# A minibinder against the SEC7 domain of rat IQ motif and SEC7 domain-containing protein 3

The binder covers a hydrophobic, helical surface of this SEC7 domain, bordered by acidic side chains and loops with exposed backbone. Every structure and binding change described here is a computational prediction, not an observation.

Target: TLSTDTLRKRLYRIGLNLFNINPDKGIQFLISRGFIPDTPIGVAHFLLQRKGLSRQMIGEFLGNSKKQFNRDVLDCVVDEMDFSNMELDEALRKFQAHIRVQGEAQKVERLIEAFSQRYCMCNPEVVQQFHNPDTIFILAFAIILLNTDMYSPNIKPDRKMMLEDFIRNLRGVDDGADIPRELVVGIYERIQQK

Starting binder: SNLTPEERRERRARRKVAAVAYRWLARYEHRYGADNFRGVAEDLERLMAEAKNEEDVRMASIKSLIKVFQVFQRLDREKEEREALGLDPDDDN

Folding the sequences together gives this model.
């Protein structure tokens, strides 16, 4: 003799657990049972607001570029983020607080593509400093690699990427031109102090 | 040479952007052994050979950086798994 409220609470919990195993099925289940709207914005709000969702599974769902619905949800997710007046590394940290960037190459590419496009929209004056807006896309991933290198327990301290290595590895990234040194130094130092 | 000065500048610019991808790849080939990155290196060479313009070069570079990242994560995960099981704490030189 369970109440209707108790049954719905159990179904909701099942849906959350299913999301963390298979995000497409979890979303489908939650929509079909009326727990979240069948709209990209409704799903985006759910992903951003609900505790207990695996950031890895959020990334898997949002990185699926083969389904138009999933692509639309990712667009809604980044639209909810305001990167105005943030340094690129700071914005990327805010993005990754909700979404773990890992997995298959195409999913990673889709996630950082969406992030980069949103960052450029929020900071048009920063983009104007570069010869190509795609420089931001490359730089965003260079930042991901720097952070991975710097904080990997599997790289000896004396083999970690130094400032001079980071500067050298980025030479020519802006359609053959260099990114301003002070910008690169700022990024490195902020990541180092994290 | 049949290239105009502008065409030579664009070709040089493409080479410099491509060099970004190669430098990051070379760093981790050194750290983890070139055999671990052979597929990434072959894909990068193929994509650069197929590239027709600056956009293609930038996209090839991005894809290469992503694949480098994936190999790095896999190798770190495999090492952490071995250490958690107590099987082989030695690093390859």
């Amino acid at each position: 003799t369970l109440s209707t409220d108790t049954l719905r609470k159990r179904l909701y919990r099942i849906g959350l657990n299913l999301f963390n195993i298979n995000p497409d099925k979890g979303i489908q289940f939650l929509i079909s049972r009326g727990f979240i709207p069948d709209t990209p914005i409704g799903v985006a709000h759910f992903l951003l607001q609900r505790k207990g969702l695996s950031r890895q599974m959020i990334g898997e769902f949002l990185g699926n570029s083969k389904k138009q619905f999933n692509r639309d949800v990712l667009d809604c997710v980044v639209d909810e983020m305001d990167f105005s007046n943030m340094e690129l590394d700071e914005a990327l940290r805010k993005f990754q607080a909700h979404i773990r960037v890992q997995g298959e190459a195409q999913k990673v590419e889709r996630l950082i593509e969406a992030f980069s496009q949103r960052y450029c929209m929020c900071n048009p004056e920063v983009v104007q400093q570069f010869h190509n807006p795609d420089t931001i896309f490359i730089l965003a991933f260079a930042i991901i690699l720097l952070n991975t290198d710097m904080y990997s327990p599997n790289i000896k301290p004396d083999r970690k990427m130094m400032l001079e290595d980071f500067i050298r590895n980025l030479r020519g990234v802006d359609d053959g031109a260099d990114i301003p040194r002070e910008l690169v130094v700022g990024i490195y130092e902020r990541i180092q102090q994290k | 040479s049949n290239l105009t000065p502008e065409e030579r500048r664009e070709r040089r610019a493409r080479r410099k952007v491509a060099a970004v991808a190669y430098r990051w790849l070379a760093r981790y080939e050194h750290r983890y052994g070139a055999d671990n990155f052979r597929g990434v290196a072959e894909d990068l060479e193929r994509l650069m050979a197929e590239a027709k313009n600056e956009e293609d070069v930038r996209m090839a570079s991005i894809k290469s950086l992503i694949k480098v990242f994936q190999v790095f994560q896999r190798l770190d995960r495999e090492k952490e798994e071995r250490e958690a099981l107590g099987l082989d704490p030695d690093d390859d030189n």

Below, residues numbered above 100 belong to the target and all others to the binder. The binder's third helix lies across target I138, F141 and L145, while its first helix follows M161, N169 and the loop carrying D175. Each candidate is made from, and compared with, the current lead, initially the starting binder.

## Y to F at position 28, Q to V at position 70

Q: What happens when both side chains lose their polar groups?

A: Predicted binding is about unchanged. In the first helix, F28 gives up tyrosine's hydrogen bond to D149 and meets L145, while binder R31 pairs with D149. In the third, V70 stays against A105 but loses the bond to G103's backbone. These changes may offset each other, and neither substitution is kept.

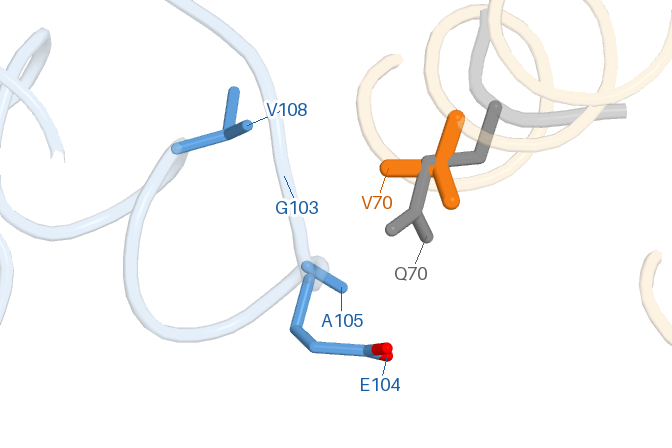
Q to V at position 70, old side chain gray and new orange, with target G103 and A105 in blue. Throughout, dashed lines are the polar contacts of just the one model drawn; the text counts only contacts that most of the models share.

## D to Q at position 76, K to S at position 79

Q: How do neutral residues fare late in the third helix?

A: They bring a large predicted loss. D76 hydrogen-bonds to S152 and N154, whereas Q76 only grazes that loop, although S79 bonds to N154's backbone. Elsewhere, the R27–D149 and R58–D134 salt bridges disappear. Either substitution could be responsible, and both are dropped.

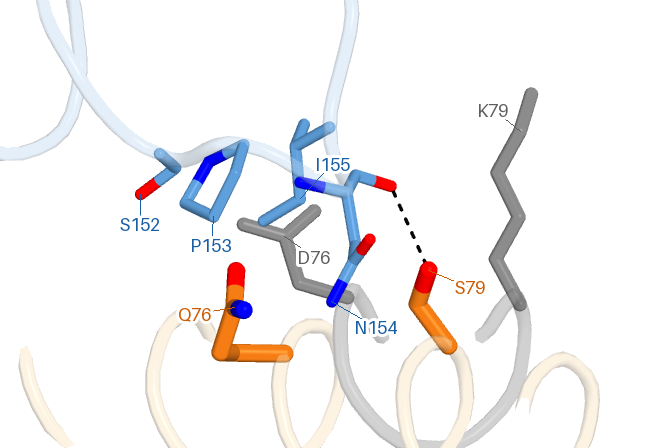
D to Q at position 76 and K to S at position 79, with target S152 through I155.

## V to S at position 20

Q: What does a small hydroxyl side chain do here in the first helix?

A: It gives a predicted gain and makes this candidate the current lead. Serine retains valine's contact with V173 and adds a hydrogen bond to the backbone of N169, a partner that binder W24 stops bonding to. A short polar side chain probably suits this exposed backbone.

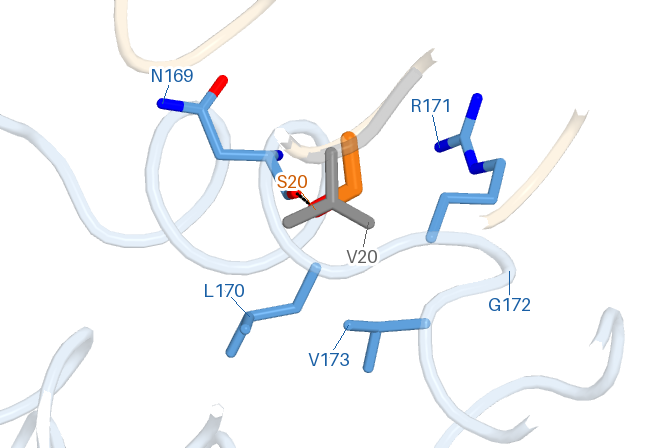
V to S at position 20, with target N169 through V173.

## F to M at position 69, D to P at position 76

Q: What follows when methionine and proline enter the third helix?

A: The result is a large predicted loss, and the current lead stands. F69 normally rests against F141, I144 and L145, and D76 bonds to S152. The candidate cannot be placed reliably on the target, so its contacts are unknown. Proline may disrupt the helix, and methionine may fill the aromatic site poorly.

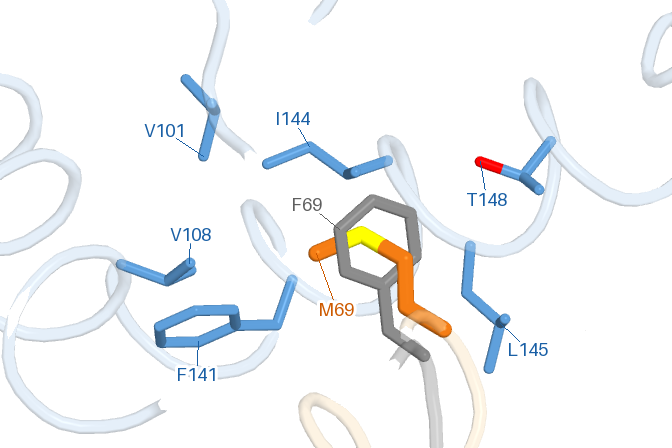
F to M at position 69, with target F141, I144 and L145.

## I to M at position 66

Q: Does a more flexible hydrophobic residue matter in the middle of the third helix?

A: Predicted binding stays roughly level, so isoleucine remains. Methionine preserves the contacts with A105, E109 and F141 but leaves V108, which binder F69 picks up. The K63–E109 salt bridge also goes. The packing seems to rearrange without net benefit.

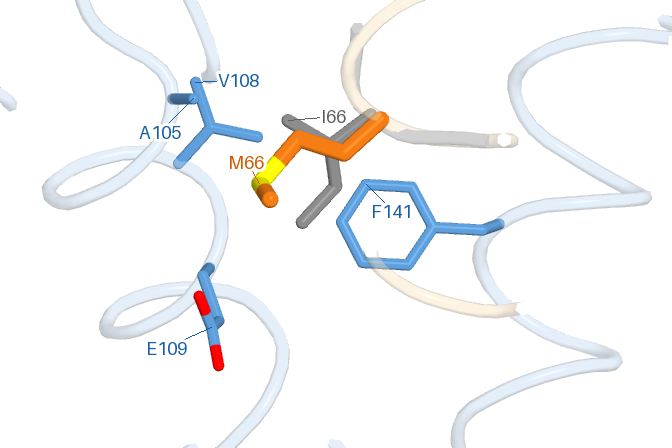
I to M at position 66, with target A105, V108, E109 and F141.

## V to Y at position 17, W to Y at position 24

Q: How does the first helix respond to these tyrosines?

A: A large predicted loss rules the pair out. Y24 retains L145, M161 and N169 but lacks tryptophan's reach to A142 and F166. Y17 stays beside D175 and exchanges V173 for G176. Shallower packing at 24 or extra bulk at 17 could be the cause.

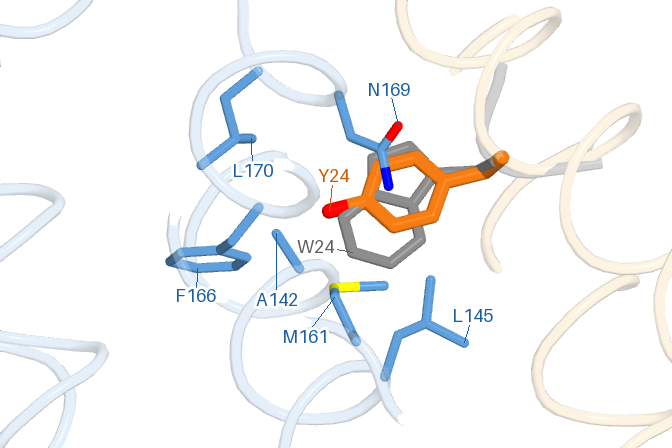
W to Y at position 24, with target A142, L145, M161 and F166.

## R to Y at position 27, I to A at position 66

Q: What comes of an aromatic ring at 27 and a smaller residue at 66?

A: A slight predicted gain makes this the current lead. Y27 gives up arginine's salt bridges to D149 and D165, instead lying against M161 and D165 and bonding to M161's backbone. A66 keeps only A105 and F141. Nearby, W24 regains its bond to N169 and reaches L170, while Y28 leaves D149 for L145. Closer first-helix packing may help, but neither substitution can be credited alone.

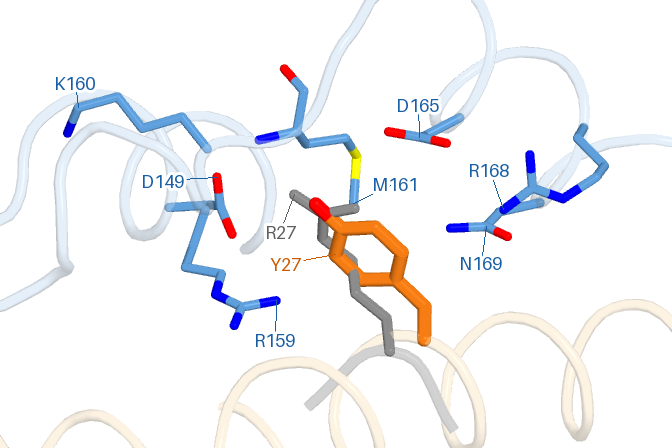
R to Y at position 27, with target D149, M161 and D165.

## R to Y at position 58

Q: What does the same exchange do early in the third helix?

A: Here it causes a predicted loss, and arginine stays. R58 forms salt bridges with D134 and D175. Tyrosine bonds to D134's backbone and contacts F137 and I138, but is uncharged. This acidic site appears to prefer a positive side chain at 58, even though binder R14 takes over the pairing with D134.

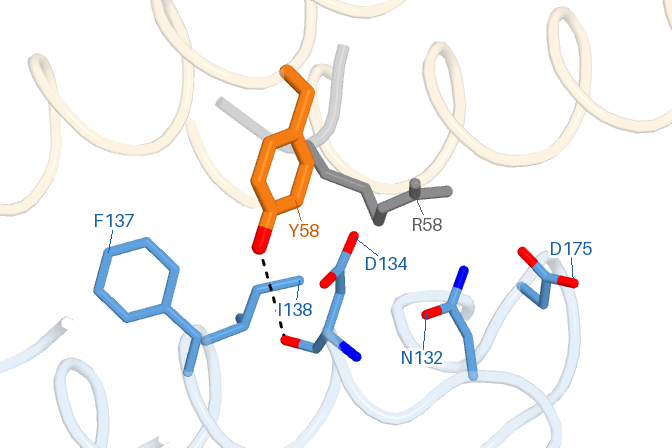
R to Y at position 58, with target D134, F137, I138 and D175.

## L to I at position 65, K to L at position 67

Q: What is the effect of moving a branch and removing a charge in the third helix?

A: There is a slight predicted loss, so neither is kept. Position 65 still touches F141 and L145, and 67 still touches A105. Contacts elsewhere both form and break, leaving no clear explanation.

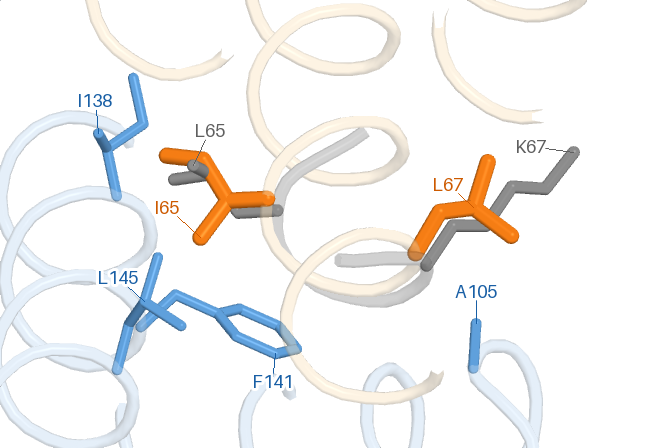
L to I at position 65 and K to L at position 67, with target A105, F141 and L145.

## H to Y at position 30, E to N at position 54

Q: How do these substitutions at the interface's edges fare?

A: They make little predicted difference and are not retained. Like histidine, Y30 scarcely reaches R159. N54 removes a negative charge near D175 but makes almost no contact there. W24 also slips away from L145 and M161, perhaps cancelling any relief from repulsion.

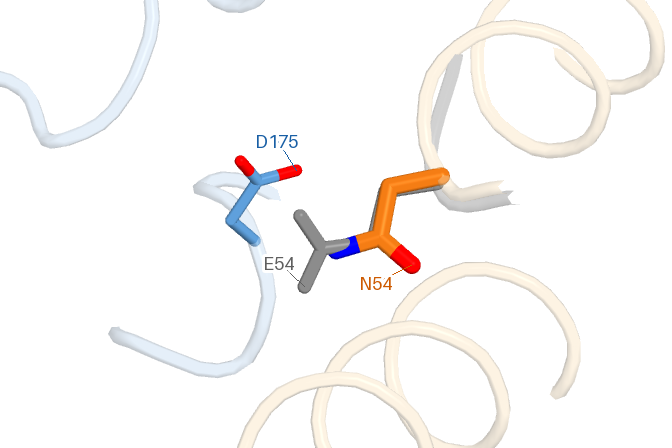
E to N at position 54, with target D175.

## Y to F at position 28, E to L at position 54

Q: What happens when both positions become more hydrophobic?

A: The pair yields a slight predicted gain and joins the current lead. Y28 has already lost its hydrogen bond to D149, so its hydroxyl may be dispensable. F28 keeps L145 and adds contact with D149 and M161. L54 rests against D175, replacing a like-charge encounter. Either change could contribute.

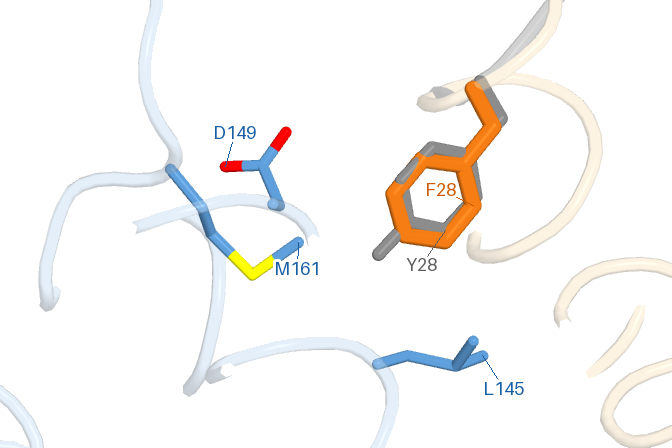
Y to F at position 28, with target L145, D149 and M161.

## R to E at position 31, D to M at position 76

Q: What follows from reversing a first-helix charge and removing a third-helix one?

A: Predicted binding barely moves, and the current lead holds. E31 pairs with R159, whereas arginine sits near that like charge and pairs with D165. M76 trades a hydrogen bond to N154 for packing against S152 and I155. Aspartate at 76 is therefore replaceable, at least in this combination.

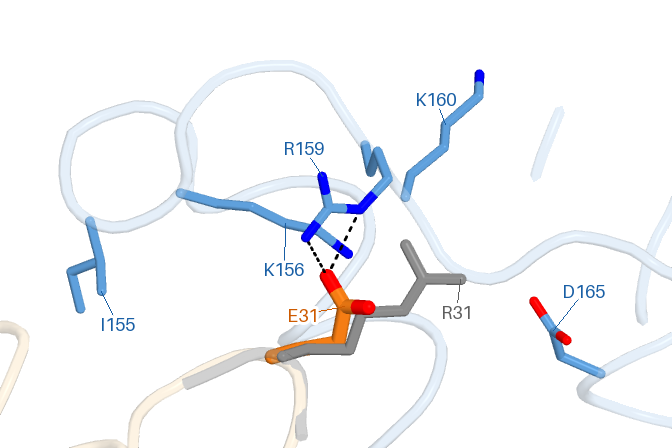
R to E at position 31, with target I155, R159 and D165.

## W to S at position 24, Y to K at position 27

Q: What happens without these aromatic rings in the first helix?

A: Predicted binding is about the same, and neither substitution is adopted. Of tryptophan's broad footprint, S24 retains only N169. K27 loses M161 but forms a salt bridge with D165, close to positive R168, while binder R31 pairs with D149. The new salt bridges may compensate, though the contacts do not fully explain why losing so much packing is tolerated.

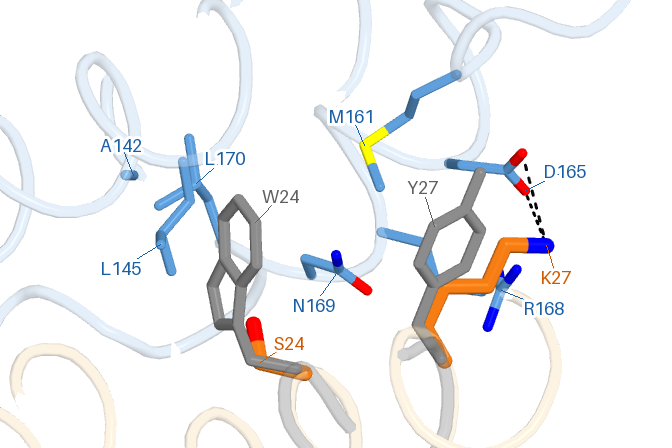
W to S at position 24 and Y to K at position 27, with target M161, D165, R168 and N169.

## F to R at position 28

Q: How does a positive charge fare beside target D149?

A: Neither a clear predicted gain nor a loss results, so phenylalanine stays. R28 still touches L145, bonds to its backbone and to T148, and forms a salt bridge with D149. However, it leaves M161, and the Y27–M161 and Y32–D149 hydrogen bonds disappear, suggesting an even trade.

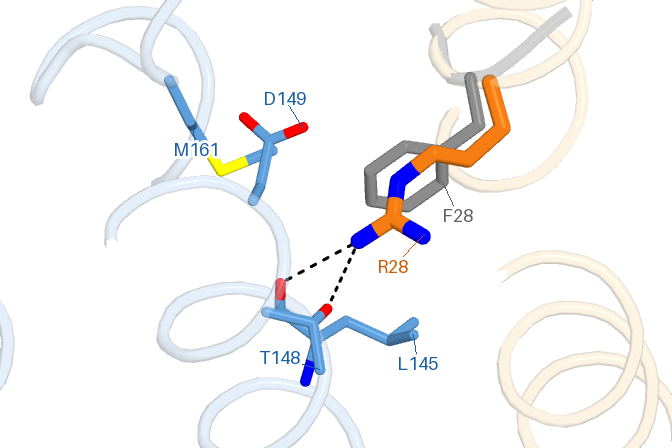
F to R at position 28, with target L145, T148, D149 and M161.

## The final design

The best design carries V to S at position 20, R to Y at position 27, Y to F at position 28, E to L at position 54 and I to A at position 66. Together they give a large predicted gain over the start, with a confidently modelled interface.

Final binder: SNLTPEERRERRARRKVAASAYRWLAYFEHRYGADNFRGVAEDLERLMAEAKNLEDVRMASIKSLAKVFQVFQRLDREKEEREALGLDPDDDN

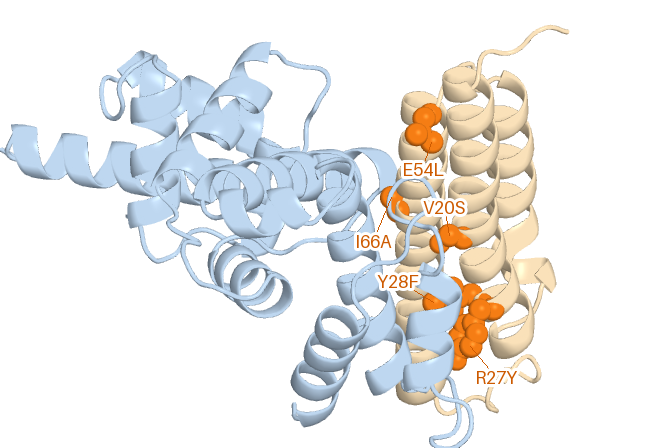
The final complex, with the target pale blue, the binder pale orange and side chains that differ from the start as orange spheres.

## What this target wants from a binder

The predictions favor a hydrophobic third-helix face, with binder I62, L65, F69 and F72 covering the patch around target F141 and L145. Alanine is enough at 66. In the first helix, W24, Y27 and F28 cover the region around M161, although serine at 24 with lysine at 27, or arginine at 28, does about as well.

At the rim, the clearest preferences are a small hydrogen-bonding residue at 20 for the backbone of N169, and arginine at 58 between D134 and D175. Leucine at 54 appears to suit D175, with support only from a paired substitution.

The predictions argue against tyrosine at 58, and strongly against the combinations Y17 with Y24, Q76 with S79, and M69 with P76. A new hydrogen bond or salt bridge is best weighed against the contacts it displaces.